Side-chain changes in a nanobody modelled against a DUF3224 family protein

The target is a DUF3224 family protein from Gammaproteobacteria, or possibly one domain of it. Its sequence is: MQLKGRFQITNWQESVITSFEQGAKLSKALVSQSYSGNITGSSEVQYQLNYETTGNACFNGFEFISGKLGDAPCQLTLKHDGTFEKGVAKSQFVIISSATHPELLGVTGLFTSGEAGQASYLMG

The site consists of several strands and their adjoining loops. The binder is a nanobody with the starting sequence: QLQLVESGGGLVQAGGSLRLSCTASGSSDRMGWFRQGPGKEREFVAVILGAIGNTYYVDSVKGRFTISRDNAKNTLYLQMNSLKSEDTAVYYCAAEVDIFGLPKYWGKGTRVTVSS

Folding the sequences together gives this model.
């Protein structure tokens, strides 16, 4: 069984933790998202990002999704490991916690960014 | 708070060229251009990233548009060559573009009209 759909960034608040030479930096971001597809609802994400001088980055973080899967309430905590390369953000993630769907613990997934804050996700 | 002011829009014949400018009130290492054509949603055009200035473009403008910046003047440019009628739009400067391509700050826009 696969869960798929899209999410939309609705708020992105990023702060520099440490600046390096030539624009390289460590940042953190507090992010809000809206989900559609098999999961509907919203999420909050905390990312840490390491930017290279090229503008490419790697990032990790935790996301809490709160919404519905079908007609049932759905709450999932995801652990992300991702990259931003050639203008595209991608993540491989795992579901690490869920009070509503313990059967989904350990399920892996991915997202790939599209345009204007949108991304496609696939879980399972 | 970052302020962005675009200039350089106008009326131009198809096949012509135009250069847009955007002056920012402070520095940003991730800046870009978006546009909104008549009856359409705002769409990505180009972004310049990082200190080296890696650039990315929507496919429809590749080879025709060039994004660049002058860091000393906090000014972003969009050189538009070989203009087509479908390039008619209000062009918006954007800053603090996140890794999902969503800017935090927008300019008010400058209108470009390409006549056939």
């Amino acid at each position: 069984m696969q869960l798929k759909g899209r999410f939309q960034i609705t708020n992105w608040q990023e702060s520099v933790i440490t600046s390096f030479e030539q624009g390289a930096k460590l940042s953190k971001a507090l992010v809000s998202q809206s989900y559609s597809g098999n999961i509907t609802g919203s999420s909050e994400v905390q990312y840490q990002l390491n930017y290279e001088t090229t503008g490419n980055a790697c990032f990790n973080g935790f996301e809490f999704i709160s919404g519905k899967l079908g007609d049932a309430p759905c709450q999932l905590t995801l652990k992300h490991d991702g990259t931003f390369e050639k203008g595209v953000a991608k993540s491989q993630f795992v579901i690490i916690s869920s009070a509503t769907h313990p059967e989904l613990l350990g399920v892996t997934g991915l997202f790939t960014s599209g345009e204007a804050g949108q991304a496609s996700y696939l879980m399972g | 708070q970052l302020q962005l002011v675009e200039s350089g829009g106008g009326l131009v014949q198809a096949g012509g060229s135009l250069r847009l400018s955007c002056t920012a009130s402070g520095s940003s290492d991730r800046m870009g251009w978006f546009r909104q054509g008549p009856g359409k949603e705002r769409e990505f055009v180009a972004v310049i990233l990082g200190a080296i200035g890696n650039t990315y473009y929507v496919d429809s403008v590749k080879g025709r548009f060039t994004i660049s910046r002058d860091n000393a003047k906090n000014t972003l440019y969009l050189q538009m060559n070989s203009l087509k009628s479908e390039d008619t739009a209000v062009y918006y400067c954007a800053a603090e573009v996140d890794i999902f391509g969503l800017p935090k700050y927008w300019g008010k826009g400058t209108r470009v009209t390409v006549s056939s």

All structures, and the direction of every shift in binding, are computed predictions that no measurement has confirmed. Numbering is sequential along each chain and follows no antibody scheme. The starting design is the initial running best.

The first variant changes binder Asp29 to Gly, Gly50 to Ser and Asp98 to Gly. Asp29 forms a salt bridge with target Lys25, Gly50 grazes target Thr53 through Gly55, and Asp98 rests against target Trp12. The variant is predicted to bind far worse and cannot be placed reliably. The added glycines may loosen the binding loops, but no single change can be blamed.

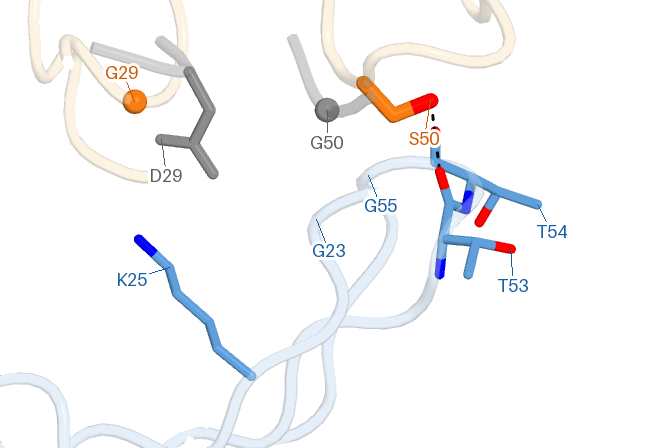
Gly50 to Ser and Asp29 to Gly, with old side chains gray, new ones orange, and target Gly23, Lys25 and Thr53 through Gly55 blue. These views use one predicted model apiece and draw its polar contacts as dashes; the text goes by what most predictions agree on, which may be fewer bonds.

Binder Arg30, which lies against target Tyr51, is changed to Val. The predicted effect is negative. Valine makes no lasting contact, and binder Ile52 loses its backbone hydrogen bond to target Thr53, suggesting that the long arginine helps seat the neighbouring loop.

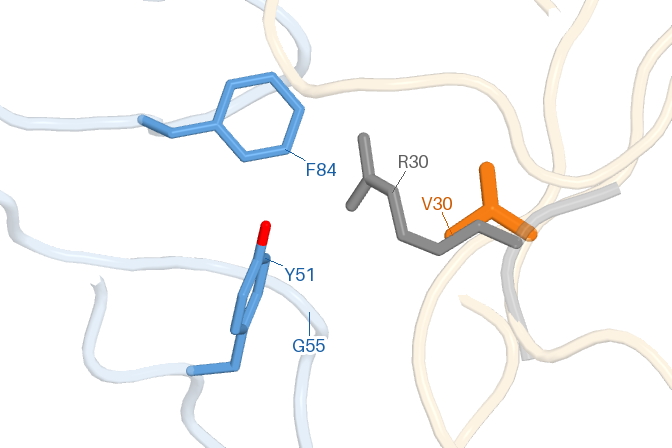
Arg30 to Val, with target Tyr51, Gly55 and Phe84.

Phe100 to Leu alters a binder residue surrounded by target Phe7, Ile9, Trp12, Ala89, Phe111, Ser113, Gly117 and Ala119. This variant underperforms in silico. Leucine keeps a backbone hydrogen bond to Gly117 but does not reach Phe111 or Ala119, so it probably underfills this largely nonpolar pocket.

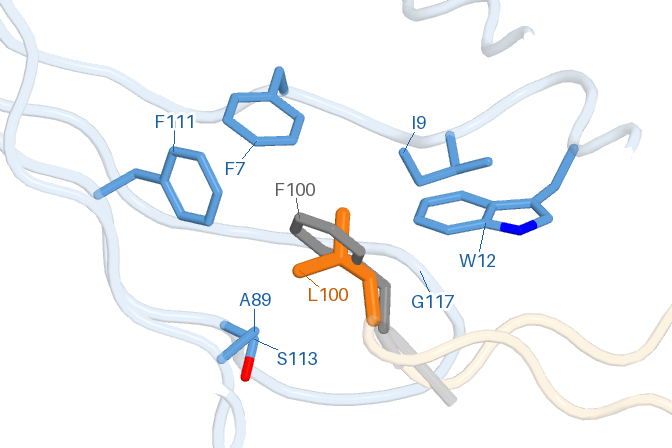
Phe100 to Leu, with target Phe7, Ile9, Trp12 and Phe111.

The next variant combines binder Arg30 to Ser, Gly101 to Glu and Leu102 to Arg. On the target, Arg30 contacts Tyr51, Gly101 skims Ala116 and Gly117, and Leu102 meets Ile9 and Ala116. Predicted binding is far worse, with no dependable model of the complex. New charges beside a nonpolar patch and the loss of Arg30 could each contribute.

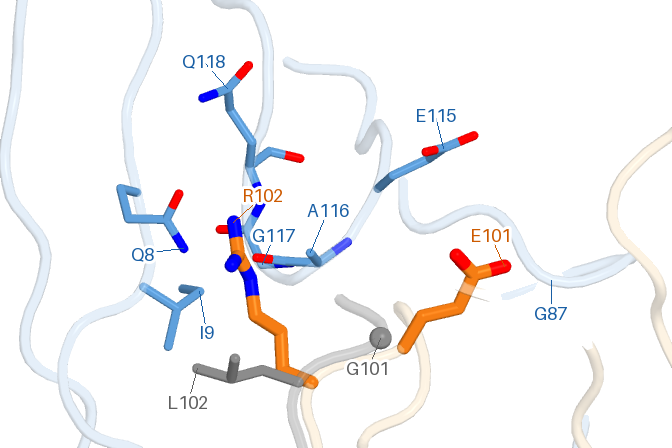
Leu102 to Arg and Gly101 to Glu, laid onto the earlier design's pose, with target Ile9, Ala116 and Gly117.

Binder Ile99, nestled among target Trp12, Leu49, Tyr51, Phe59, Phe84 and Ala89, is changed to Arg. The predicted effect is strongly negative, and the binder's placement becomes uncertain. Burying a charge in this hydrophobic cluster is probably too costly.

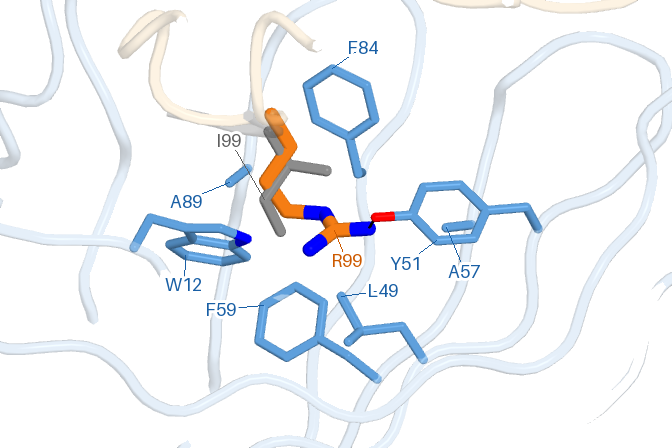
Ile99 to Arg, with target Trp12, Leu49, Tyr51, Phe59 and Phe84.

Asp98 to Glu lengthens the binder side chain beside target Trp12. The variant underperforms by a wide margin in silico and yields no trustworthy pose. Since the charge is unchanged, the position appears sensitive to length or shape.

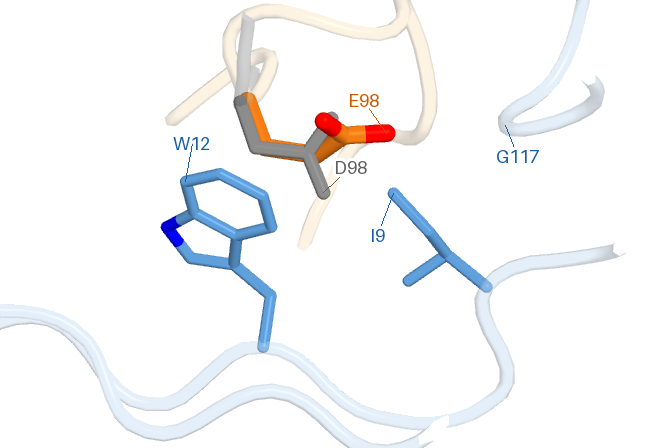
Asp98 to Glu, with target Ile9, Trp12 and Gly117.

Binder Asn54, which leans on target Thr54 and hydrogen-bonds to its backbone, is changed to Thr. The variant is predicted to bind better and becomes the running best. The hydrogen bond survives, while the packing is lost, as is the contact of binder Ala51 with target Gln22. These contacts do not explain the gain.

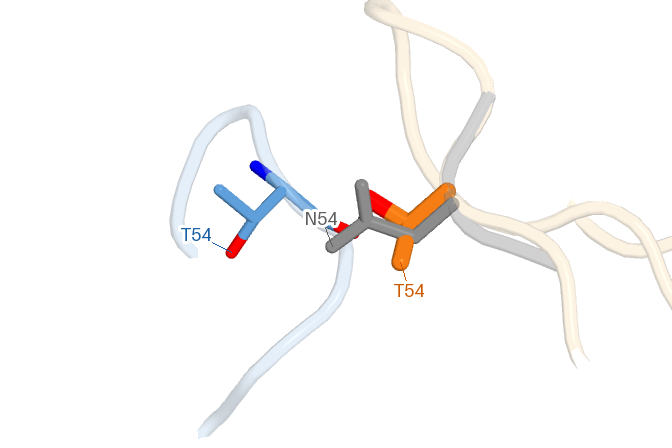
Binder Asn54 to Thr, with target Thr54.

Ile52 to Gly removes a binder side chain that lies against target Thr53 and Thr54, at a position whose backbone hydrogen-bonds to Thr53. The predicted effect is negative. Binder Arg30 regains contact with target Tyr51, but the glycine only brushes Thr53, and binder positions 51 and 52 both lose their backbone bonds to it. Glycine may leave this loop too flexible.

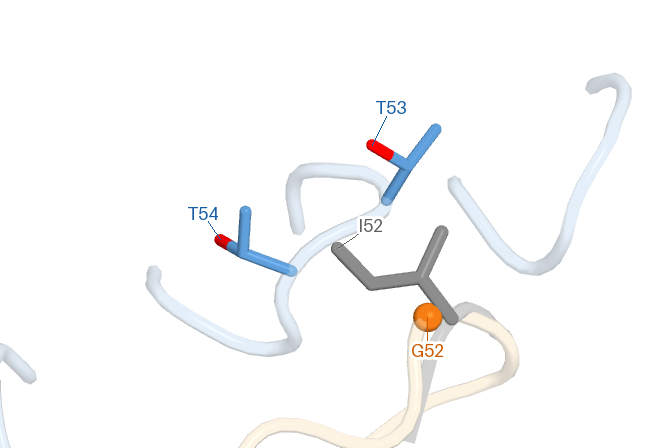
Ile52 to Gly, with target Thr53 and Thr54.

Another variant changes binder Ile52 to Glu, Val97 to Ile and Gly101 to Phe. Ile52 contacts target Thr53 and Thr54, Val97 has no consistent partner, and Gly101 lightly touches target Ala116 and Gly117. The variant outperforms the running best in silico, and all three changes are carried forward. Glu52 keeps the old contacts and adds a hydrogen bond to Thr53, Phe101 settles against target Phe84 and Gly87, and Ile97 stays off the interface. Binder Arg30 gives up a salt bridge with target Glu14 and leaves the like charge of Lys25, instead meeting Tyr51 and the backbone of Gly55. Any of these shifts could contribute.

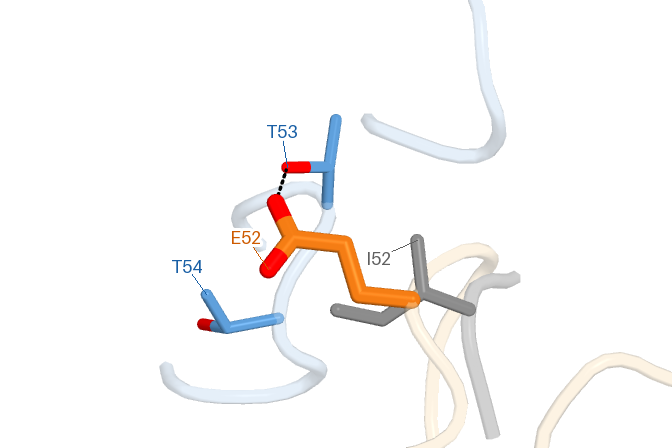
Ile52 to Glu, with target Thr53 and Thr54.

Binder Leu49 to Ser, Gly50 to Asn and Glu52 to Thr come next. On the target, Leu49 contacts Phe84, Gly50 grazes Thr53 through Gly55, and Glu52 hydrogen-bonds to Thr53. The predicted effect is roughly neutral, so the running best stands. Ser49 and Asn50 have no steady partners, and Thr52 touches target Gly23 and Thr53 without hydrogen bonds. New contacts may compensate: binder Tyr56 reaches target Phe84, and binder Phe101 forms a backbone bond with target Ala116.

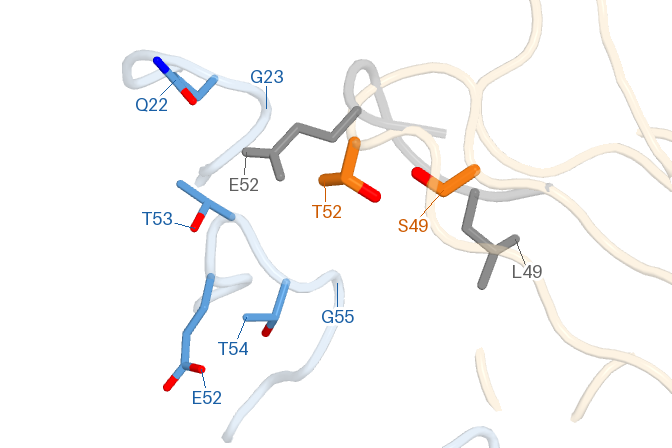
Binder Glu52 to Thr and Leu49 to Ser, with the old binder laid onto the new pose, alongside target Gly23 and Thr53 through Gly55.

Binder Arg30, now against target Tyr51 and hydrogen-bonded to the backbone of Gly55, is changed to Leu. The variant is predicted to bind worse. Leucine keeps neither contact, and binder Glu52 loses its backbone bond to target Thr53. As with valine, a shorter nonpolar side chain seems unable to replace arginine's reach and polar tip.

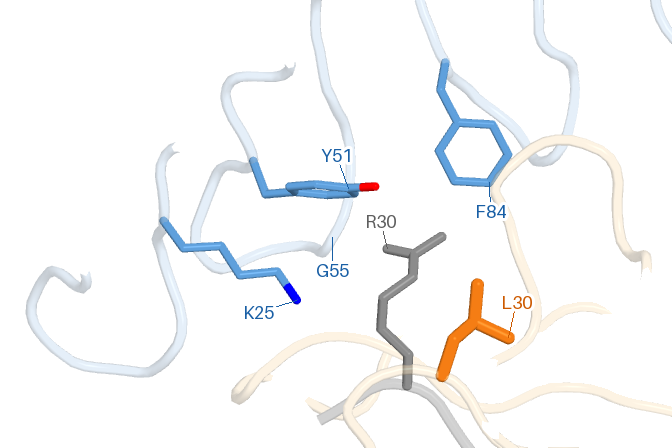
Arg30 to Leu, with target Lys25, Tyr51, Gly55 and Phe84.

Asp98 to Asn turns the binder acid beside target Trp12 into an amide. The predicted effect is positive, making this the running best. The Trp12 contact persists. A plausible reason is that asparagine preserves aspartate's shape while removing a negative charge near target Glu14.

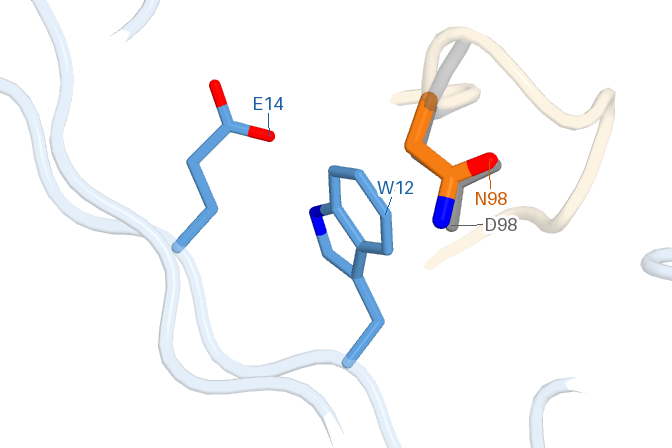
Asp98 to Asn, with target Trp12 and Glu14.

Binder Asp29, the salt-bridge partner of target Lys25, is changed to Glu. Predicted binding is about the same, and the change is not kept. Glutamate rests on target Gly23 without forming the bridge, which suggests that this ion pair is dispensable.

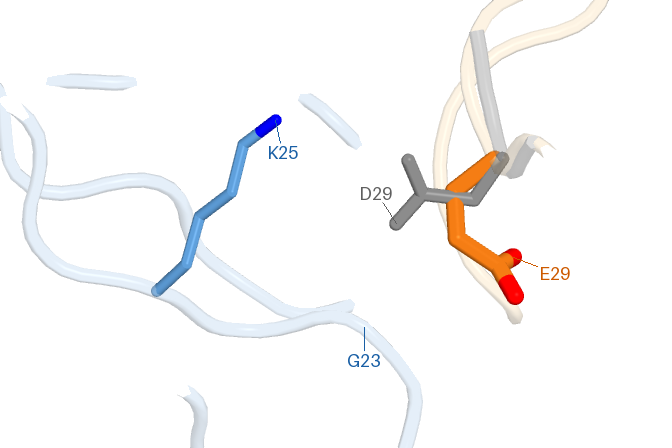
Asp29 to Glu, with target Gly23 and Lys25.

A further variant combines binder Asp29 to Asn, Leu49 to Trp and Leu102 to Ile. On the target, Asp29 pairs with Lys25, Leu49 meets Phe84, and Leu102 covers Ile9, Ala116 and Gly117. The variant underperforms in silico. Trp49 adds packing and a hydrogen bond at target Gly55, but the salt bridge, the Ala116 contact and the backbone bond from binder Glu52 to target Thr53 disappear. The losses may outweigh the gains, although the changes cannot be separated.

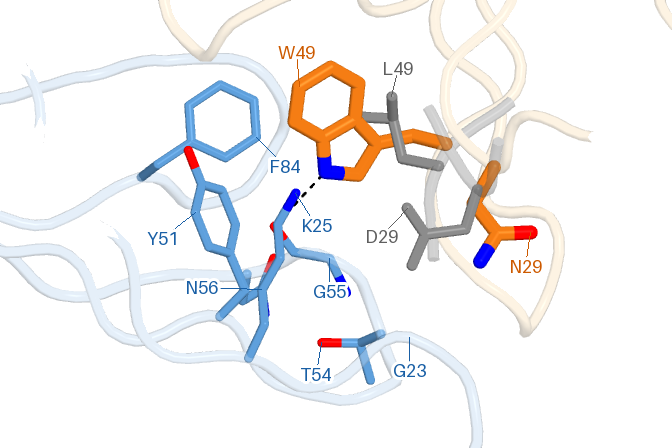
Binder Leu49 to Trp and Asp29 to Asn, with target Gly23, Lys25, Gly55 and Phe84.

Binder Asn98, which sits against target Trp12, is changed to Val. The variant is predicted to bind far worse. Valine still touches Trp12, but binder Ile99 loses target Tyr51. Branching close to the backbone may distort the loop that carries the hydrophobic contacts.

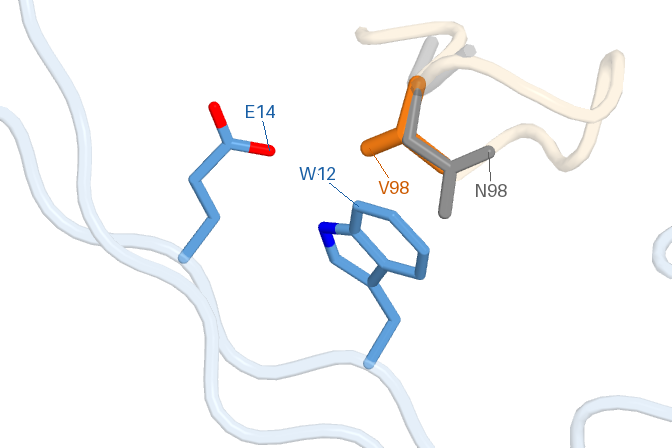
Asn98 to Val, with target Trp12 and Glu14.

Phe100 to Tyr adds a hydroxyl to the binder ring in the pocket lined by target Phe7, Ile9, Trp12 and Phe111. The variant roughly matches the running best in silico and is not kept. Tyrosine retains the packing but loses the backbone bond to target Gly117. Together with the leucine result, this suggests that the ring matters more than that bond.

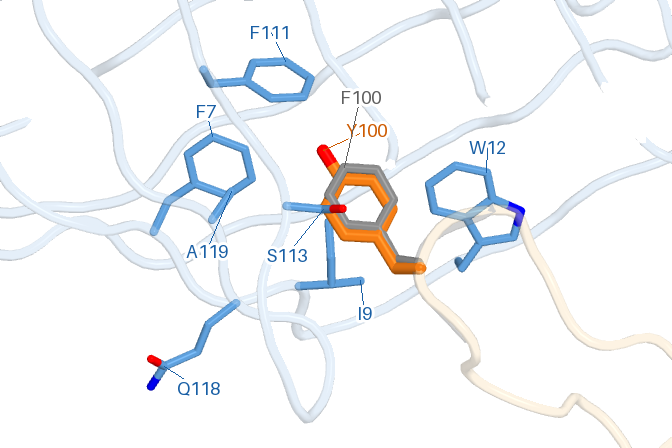
Phe100 to Tyr, with target Phe7, Ile9, Trp12, Phe111 and Ser113.

The best design overall carries Ile52 to Glu, Asn54 to Thr, Val97 to Ile, Asp98 to Asn and Gly101 to Phe. It is predicted to bind far better than the start, with a confidently modelled interface. Its sequence is: QLQLVESGGGLVQAGGSLRLSCTASGSSDRMGWFRQGPGKEREFVAVILGAEGTTYYVDSVKGRFTISRDNAKNTLYLQMNSLKSEDTAVYYCAAEINIFFLPKYWGKGTRVTVSS

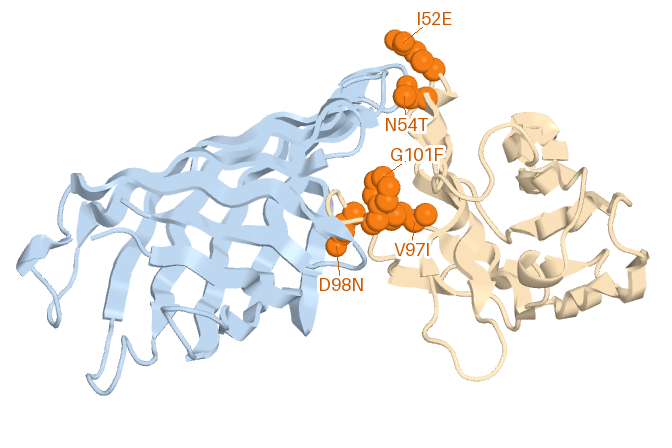
The final complex, with the target pale blue, the binder pale orange and the changed side chains as orange spheres.

Against this target, the predictions favor a binder that fills the hydrophobic site with a nonpolar Ile99 and an aromatic ring, Phe or Tyr, at position 100. Beside them, position 98 does best with short, neutral Asn. Binder Arg30 supplies the reach to target Tyr51 and Gly55, while binder Ala51, Glu52 and Thr54 hydrogen-bond to the target loop at Thr53 and Thr54. Binder Phe101 and Leu102 extend the nonpolar contact, although the benefits of Phe101 and Glu52 are not isolated. The predictions disfavor Arg at binder position 99, Leu at 100, Glu or Val at 98, Gly at 52 and shorter nonpolar side chains at 30.